# Nanobody mutations at the interface with Kinase A inhibitor

Target, Kinase A inhibitor: MSAAPQWPRIATLGVDGFLISFGDRLSEPANRAALAFRAALDQAGWAGVEETSTSLTSAYLRFDLMSQTHAALRDRLEKLLSTRDWTTASLPEGRRLWRIPTVYGTDQAPQLDEAASAAGLTRDEAIASISATRVRVQTIGFAPGQPYLGELPECWDIPRQTKLSDNVPAGALVVAIRQLVLFSVTTPTGWRHIGQTAFRLFRPEADAPFLLRPGDEVLFTSTTPDKLENMRNNDPDGGATSEVLP

Starting nanobody, numbered sequentially: QVQLVESGGGLVQAGGSLRLSCAASGFISSNSYMGWYRQAPGKEREFVAAIVLFNDSTYYADSVKGRFTISRDNAKNTVYLQMNSLKPEDTAVYYCAVVGPNGYSSSGYKSYWGQGTQVTVSS

Predicted complex (target, then binder):
Amino acid sequence: MSAAPQWPRIATLGVDGFLISFGDRLSEPANRAALAFRAALDQAGWAGVEETSTSLTSAYLRFDLMSQTHAALRDRLEKLLSTRDWTTASLPEGRRLWRIPTVYGTDQAPQLDEAASAAGLTRDEAIASISATRVRVQTIGFAPGQPYLGELPECWDIPRQTKLSDNVPAGALVVAIRQLVLFSVTTPTGWRHIGQTAFRLFRPEADAPFLLRPGDEVLFTSTTPDKLENMRNNDPDGGATSEVLP
Amino acid sequence: QVQLVESGGGLVQAGGSLRLSCAASGFISSNSYMGWYRQAPGKEREFVAAIVLFNDSTYYADSVKGRFTISRDNAKNTVYLQMNSLKPEDTAVYYCAVVGPNGYSSSGYKSYWGQGTQVTVSS
Repeated sequence: MSAAPQWPRIATLGVDGFLISFGDRLSEPANRAALAFRAALDQAGWAGVEETSTSLTSAYLRFDLMSQTHAALRDRLEKLLSTRDWTTASLPEGRRLWRIPTVYGTDQAPQLDEAASAAGLTRDEAIASISATRVRVQTIGFAPGQPYLGELPECWDIPRQTKLSDNVPAGALVVAIRQLVLFSVTTPTGWRHIGQTAFRLFRPEADAPFLLRPGDEVLFTSTTPDKLENMRNNDPDGGATSEVLP
Repeated sequence: QVQLVESGGGLVQAGGSLRLSCAASGFISSNSYMGWYRQAPGKEREFVAAIVLFNDSTYYADSVKGRFTISRDNAKNTVYLQMNSLKPEDTAVYYCAVVGPNGYSSSGYKSYWGQGTQVTVSS
């Protein structure tokens, strides 16, 4: 454990950005603070702010050097940070709970038994553990609309594979390091492929091309291969439903 | 800030071909896609084609599939739309876009658009 200075910290990032960090490792309070603070930046509407985003434990802000100085914006950031303890802030409004039908294991998701063994669980215990855990979209990264979700129970602190799995399909649910990822596009991965969905995360033809947002919550409900295939063919959302969270 | 410059539009006979280019400047994250959209007079803008920057996966509207091909030059952040077997109904202003997730904006995404290039297909 570091004897390091307290959080939060403000650091410059590049020539026109700030990184506001709430921790150096993932924790629920640090992720909550990042999400809440970024939402507050968006609501503040400061002139010259061109972009805001989050990582797992940080908020990022980019600004127009013609409209703002580093010193002035840092002062505004410090004042906003001092208005409350961000690790206890309410999560942003408009978040949704998604229920996404998922086939666990079978030839559609061939690494369930391997992942369960690594977690010290039976196959049925692994399915029950993951499908009952309400996970949060912690961030979106790498591929369009691709969520990183967590935290899973501690037994799921299992390492990534050393050898990549090839061509893991879009809609795959993969696990490592107490997290899940739902793949938006087909890709190779070091994460273990334990579930498969028919959910399309990325819809370039739609007015709103990305469905999941950081702060949303997801349950990956268990279903059978026959039911999932029926939903894939007959439901554009692959059987997924959602509701607004309070 | 991302800026987009389209080129390659013009007048072409039905059955002909055109190739549009879109050069992007500025940083574009791999979790974005680049795409082409079009807007005919009196109609809403519609999706034409997209390419995912992470792995070059491509997507097409049903109306252009098999006739249009989206591609890119990985070294230059330049996207192309090869339009073959053009029809009068392909007449529109074609816009290049970069679209990325921004789950913290009111819309949940961020987009940058070019000024558009006119394609006119005569019968």

All structures and effects on binding described here are computed, and none has been measured.

## The target's loops and the binder's CDR1 and CDR3

Q: How does N31L+Y109D+K110R affect the starting nanobody?

A: Predicted affinity falls, so the start remains the running best. Binder Tyr109 lies against target Pro209 and Phe210 and hydrogen-bonds to the Asp207 backbone; Asp109 trades this for a salt bridge to target Arg213. Leu31 adds contact with target Gly141, and Arg110 swaps a like-charge approach to target Arg62 for a bond to the Glu50 backbone. The lost ring may outweigh these gains.

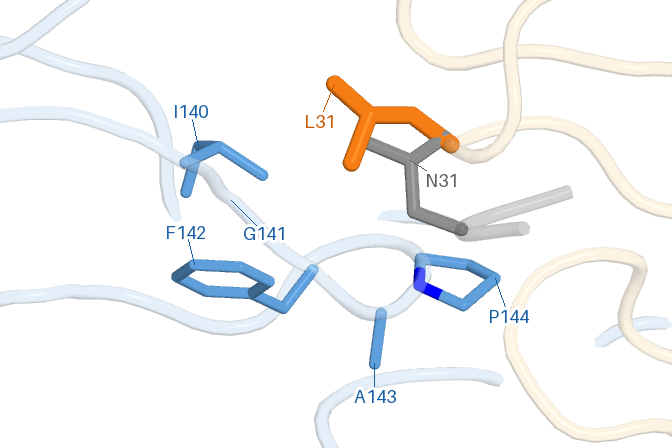
N31L near target Gly141, Phe142 and Ala143, with the old side chain gray, the new one orange and the target blue. These views use one predicted model apiece and draw its polar contacts as dashes; the text goes by what most predictions agree on, which may be fewer bonds.

Q: What does S30V+Y33I+Y109K do?

A: It is expected to hurt and is dropped. Val30 loses serine's hydrogen bond to the target's Phe142 backbone, Ile33 meets target Pro144 instead of Pro204, and Lys109 finds no lasting partner. The nanobody shifts and sheds several CDR2 contacts, possibly because two supporting rings are gone.

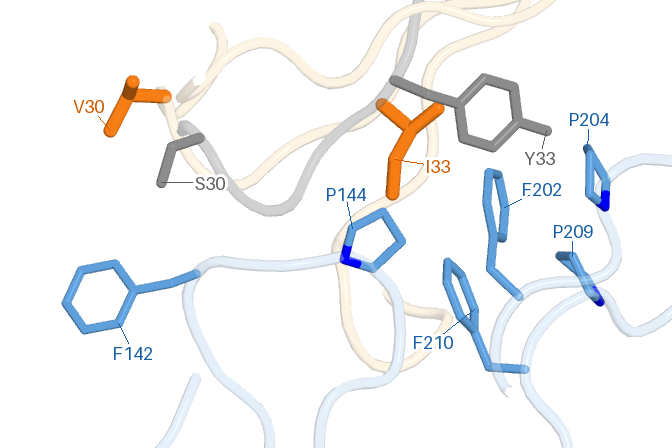
Y33I and S30V with target Phe142, Phe202, Pro204 and Phe210.

Q: How does N31S+Y33F+Y104G fare?

A: The calculation favors it, and it becomes the running best. Phe33 keeps tyrosine's contacts with target Phe202, Pro204 and Phe210 and adds Pro209, a nonpolar setting that plausibly suits a ring without a hydroxyl. Ser31 hydrogen-bonds to the target's Phe142 backbone, while Gly104 gives up packing against target Arg38, Ser53 and Pro214. No single mutation can be credited.

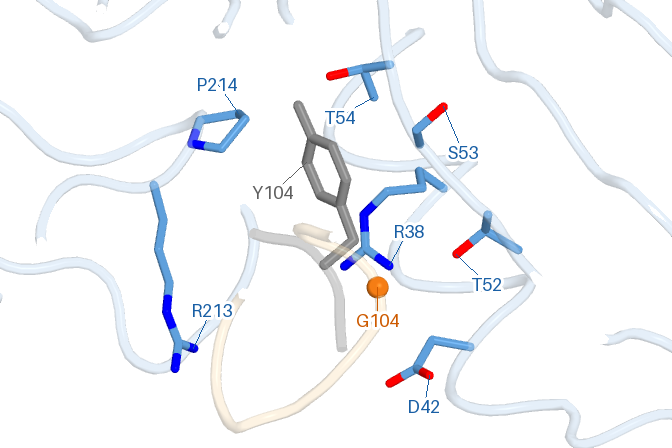
Y104G beside target Arg38, Ser53 and Pro214.

Q: What follows from V99I+P101A+G104Y?

A: Predicted affinity holds level, and the running best stays. Ile99 and Ala101 both still meet target Phe210, though alanine loses Ile140. The restored Tyr104 rests on target Arg38 and pairs backbones with Thr52, but binder Ser106 and Ser107 lose their bonds to target Arg213. Gains and losses may cancel.

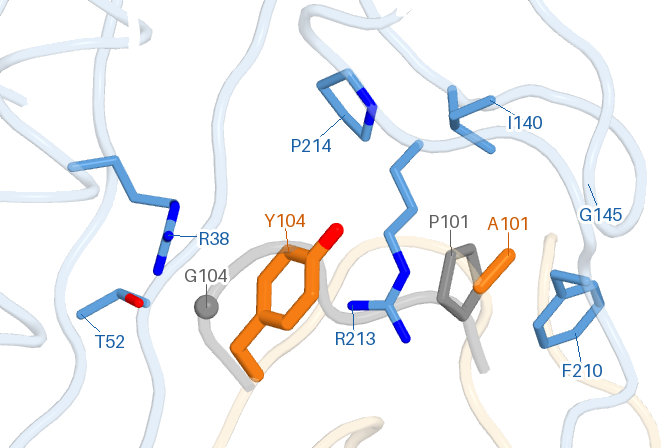
G104Y and P101A with target Arg38, Thr52, Ile140 and Phe210.

Q: What is the effect of S57A+G104H+Y109W?

A: It is predicted to diminish binding and is set aside. His104 gains hydrogen bonds to target Asp42, Glu50 and Glu51, while Trp109 keeps tyrosine's packing without its bond to target Asp207. Ala57 loses a faint contact with target Val185, and binder Pro101 leaves target Ile140. These contacts do not clearly explain the decline.

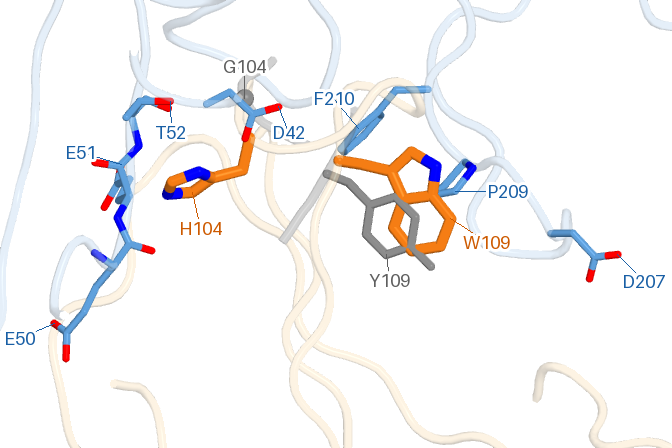
Y109W and G104H with target Asp42, Glu50, Pro209 and Phe210.

## CDR2 and CDR3 around target Phe142 and Phe210

Q: How does F54Y+V99P+Y109H compare with the running best?

A: The calculation disfavors it, so it is not kept. Tyr54 gains a hydrogen bond to target Thr187 but loses Ala143, and Pro99 still meets target Phe210. The smaller, more polar His109 abandons the target's Asp207 to Phe210 stretch, and binder Pro101 leaves target Ile140 and Phe210. Thinner nonpolar packing is a likely cause.

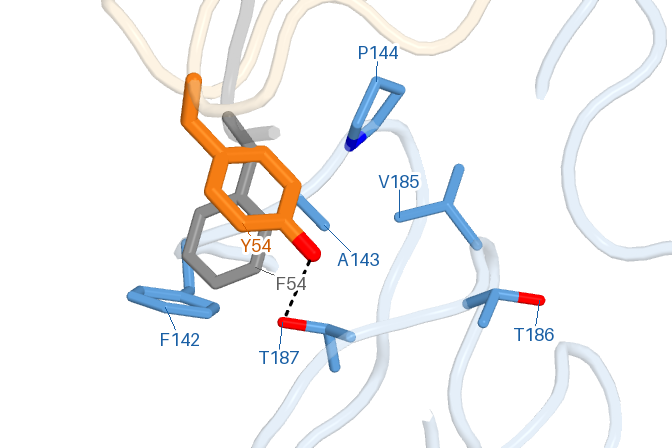
F54Y near target Phe142, Ala143 and Thr187.

Q: What happens with S30G+P101D+Y112N?

A: Little change in binding is predicted, and the running best stands. Asp101 preserves proline's contacts, adds target Pro144 and hydrogen-bonds to the Gly145 backbone, which may help accommodate its charge. Asn112 loses tyrosine's bond to target Arg62, and the binder's backbone bonds to target Arg213 disappear. Gly30, like serine, only grazes target Phe142.

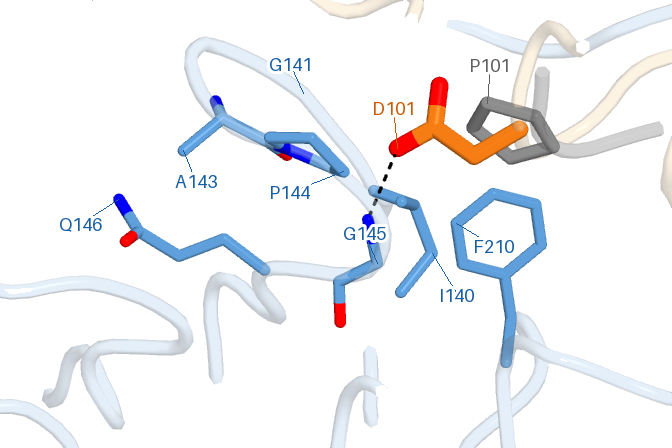
P101D among target Ile140, Pro144, Gly145 and Phe210.

Q: Where does G100S+G104S+Y109W leave the design?

A: Predicted affinity is about the same, and nothing carries forward. Both serines, like the glycines they replace, only brush the target. Trp109 again covers target Asp207 through Phe210, suggesting that this larger ring is tolerated and does not by itself explain the fall with S57A+G104H+Y109W.

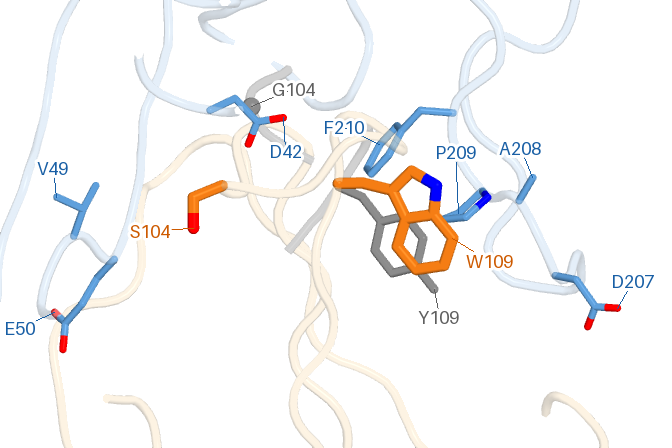
Y109W and G104S with target Asp42, Glu50, Pro209 and Phe210.

Q: What comes of F54L+N55L+G103Q?

A: The calculation has no clear preference, so the running best remains. Gln103 adds hydrogen bonds to target Arg38 and Thr54 and lies against Ser53 and Pro214. In CDR2, Leu54 loses target Ala143, and Leu55 cannot make asparagine's bond to the target's Thr186 backbone. One loop's gain may offset the other's loss.

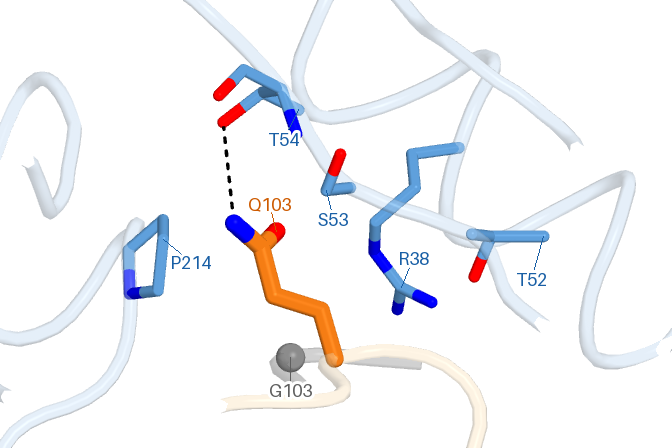
G103Q beside target Arg38, Ser53, Thr54 and Pro214.

Q: How does the design respond to V52Y+S106N+S107E?

A: Predicted affinity falls sharply, and the variant is discarded. Binder Val52 normally nestles among target Pro144, Val185 and Phe202, while the backbones of both serines bond to target Arg213. Tyrosine may be too bulky for valine's place, but the variant cannot be placed reliably on the target, so the cause is uncertain.

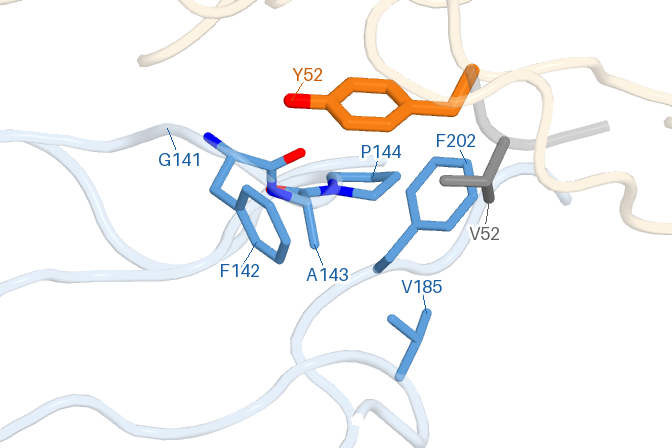
V52Y with target Pro144, Val185 and Phe202.

Q: What does F54V+G100T+Y109F bring?

A: It is predicted to boost binding and becomes the running best. Phe109 covers target Ala208, Pro209 and Phe210 without tyrosine's bond to Asp207, so the hydroxyl seems dispensable. Val54 retains target Phe142 and Ala143, Thr100 only skims target Phe210, and binder Ser31 and Phe33 gain target Ala143 and Pro144, respectively. The mutations' separate contributions are unresolved.

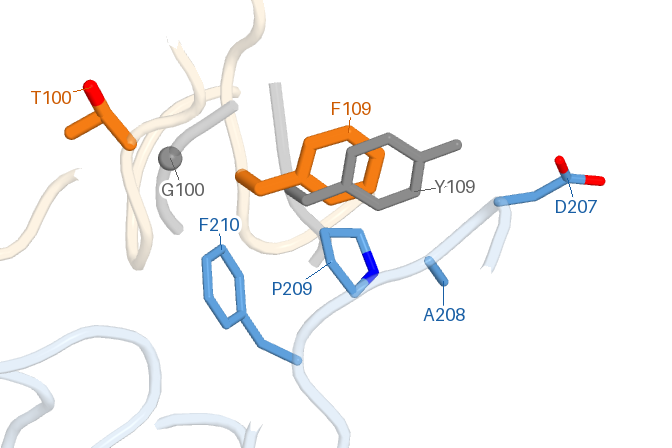
Y109F and G100T beside target Asp207 through Phe210.

Q: What is the result of S31I+V54M+S107Y?

A: This set is expected to help and carries forward as the running best. The longer Met54 reaches target Val185 as well as Phe142 and Ala143. Tyr107 lies against target Arg38 and Pro92, whereas serine only grazed Arg213. Ile31 loses packing, and binder Asn55 loses its bond to target Thr186, but binder Asn102 gains hydrogen bonds to target Thr54 and Thr139. Part of the benefit may therefore be indirect.

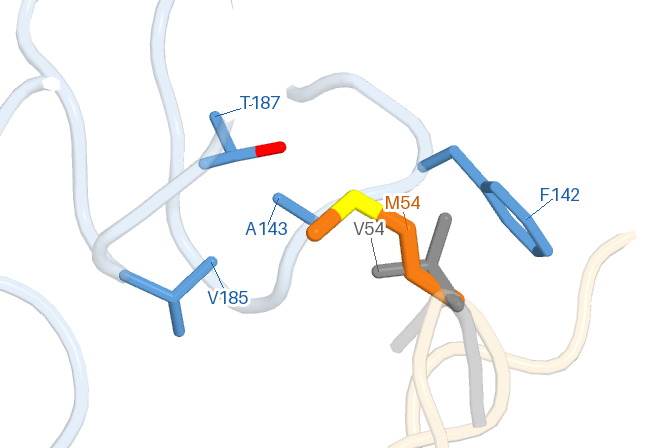
V54M near target Phe142, Ala143 and Val185.

## Binder positions 59 and 107

Q: How does Y59K+P101T+Y107F perform?

A: Predicted affinity drops, and the running best is retained. Lys59 forms a salt bridge with target Glu205, but loses Phe202 and sits near the like-charged Arg200. Thr101 loses target Phe210, and Phe107 leaves target Arg38 and Pro92. The new charge pair apparently cannot make up for these losses.

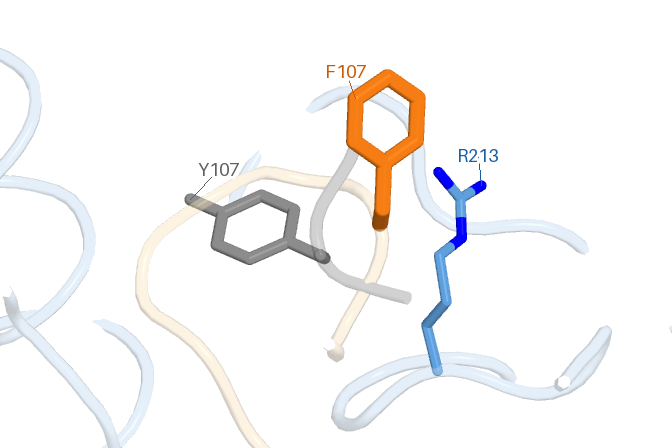
Y107F near target Arg213, with the old binder overlaid on the new pose.

Q: How does Y59F+S106N+Y107L turn out?

A: Binding is predicted to stay much the same, and the set is not adopted. Phe59 keeps target Phe202 but loses Pro204, and Asn106, like serine, only brushes target Arg213. Leu107 gives up tyrosine's packing at little apparent cost, which points to Lys59 or Thr101 as the likelier problem in the previous trial.

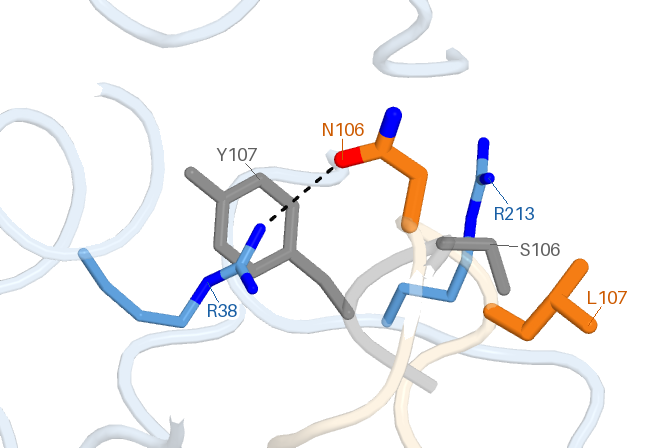
Y107L and S106N near target Arg38 and Arg213, with the old binder overlaid on the new pose.

## The surface around target Pro144

Q: What does I31M+S32R+G104L do to the running best?

A: The calculation strongly disfavors it, and it is dropped. Binder Ser32 sits against target Phe210, whereas Arg32 bonds to the target's Gly141 and Phe142 backbones. Met31 stays peripheral, and Leu104 trades a backbone bond to target Arg38 for contact with Val49 and Glu50. Binder Asn102 loses its bonds to target Thr54 and Thr139, suggesting that the added bulk displaces CDR3.

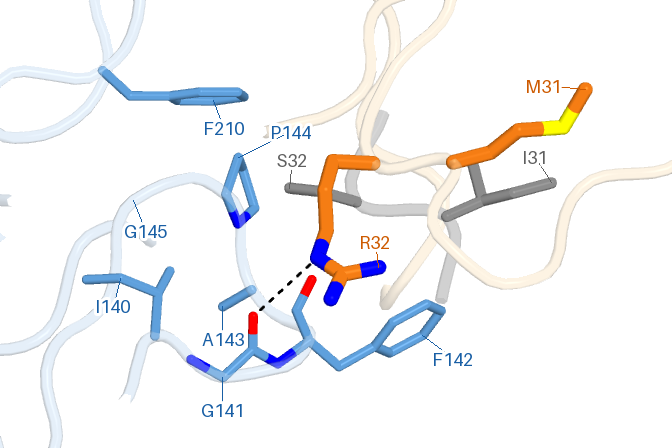
S32R and I31M with target Gly141, Phe142, Pro144 and Phe210.

Q: What is the outcome of S32W+N102L+Y107E?

A: A large loss of affinity is predicted, leaving the running best in place. Trp32 spreads across the target's Ile140 to Gly145 region, but the nanobody shifts and its Pro101 leaves target Ile140 and Phe210. Leu102 loses asparagine's hydrogen bonds, and Glu107 has no stable partner. Crowding and lost polar anchoring may both contribute.

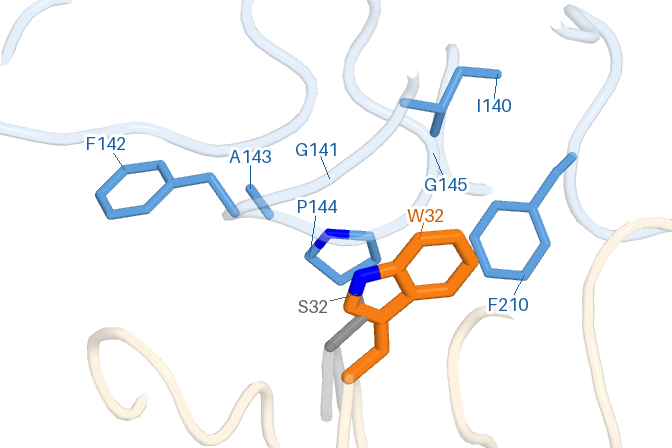
S32W among target Ile140, Ala143, Pro144 and Phe210.

Q: What happens with V52L+T100D+F109P?

A: It is expected to hurt greatly and is not kept. Leu52 retains valine's contacts and Asp100 remains marginal, but Pro109 gives up target Ala208, Pro209 and Phe210. Binder Phe33 and Ala50 also lose target Pro204. This fits the earlier declines when position 109 lacks a large hydrophobic ring, though that mutation is not isolated.

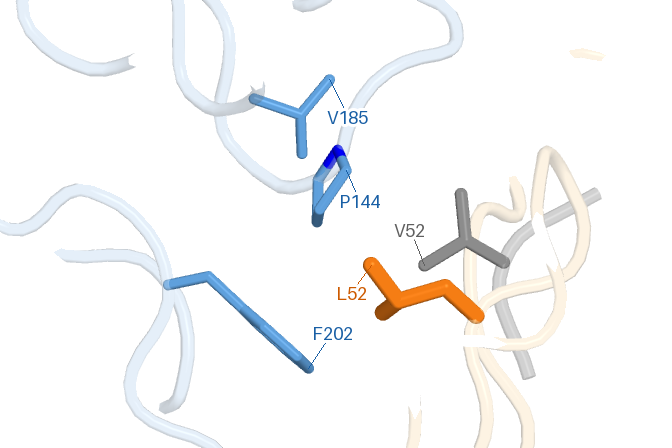
V52L beside target Pro144, Val185 and Phe202.

## The whole interface

The overall best design carries N31I+Y33F+F54M+G100T+Y104G+S107Y+Y109F. It is predicted to bind far better than the start, and its interface is modeled with confidence.

Its sequence: QVQLVESGGGLVQAGGSLRLSCAASGFISSISFMGWYRQAPGKEREFVAAIVLMNDSTYYADSVKGRFTISRDNAKNTVYLQMNSLKPEDTAVYYCAVVTPNGGSSYGFKSYWGQGTQVTVSS

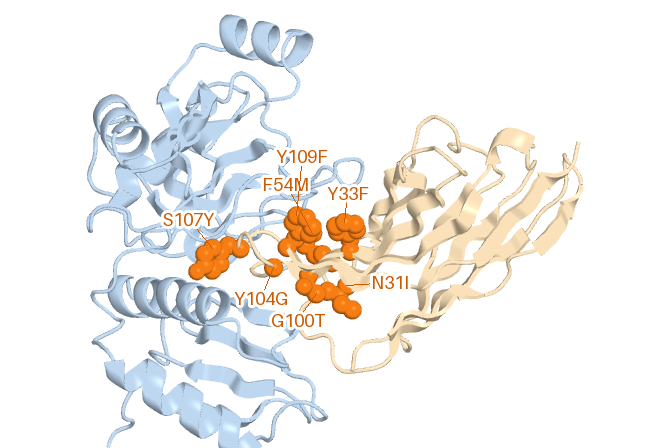
The final complex, with the target pale blue, the binder pale orange and side chains that differ from the start as orange spheres.

The predictions favor nonpolar cover for target Phe202, Pro204, Pro209 and Phe210, supplied by phenylalanines at binder positions 33, 47 and 109 and an aromatic ring at 59. Nearby, they favor compact binder residues, namely Ser32, Val52 and Pro101, with a hydrophobic side chain such as Met54 against target Phe142. Binder Tyr37 adds a hydrogen bond to the target's Pro204 backbone, and binder Asn102 ties CDR3 to target Thr54, Thr139 and Ile140.

Disfavored designs include those with arginine or tryptophan at binder position 32, tyrosine at 52, lysine at 59, leucine at 102, or a charged residue, histidine or proline at 109. Because the mutations come in groups, each preference is an inference, but new salt bridges do not appear to repay the loss of aromatic packing on this target.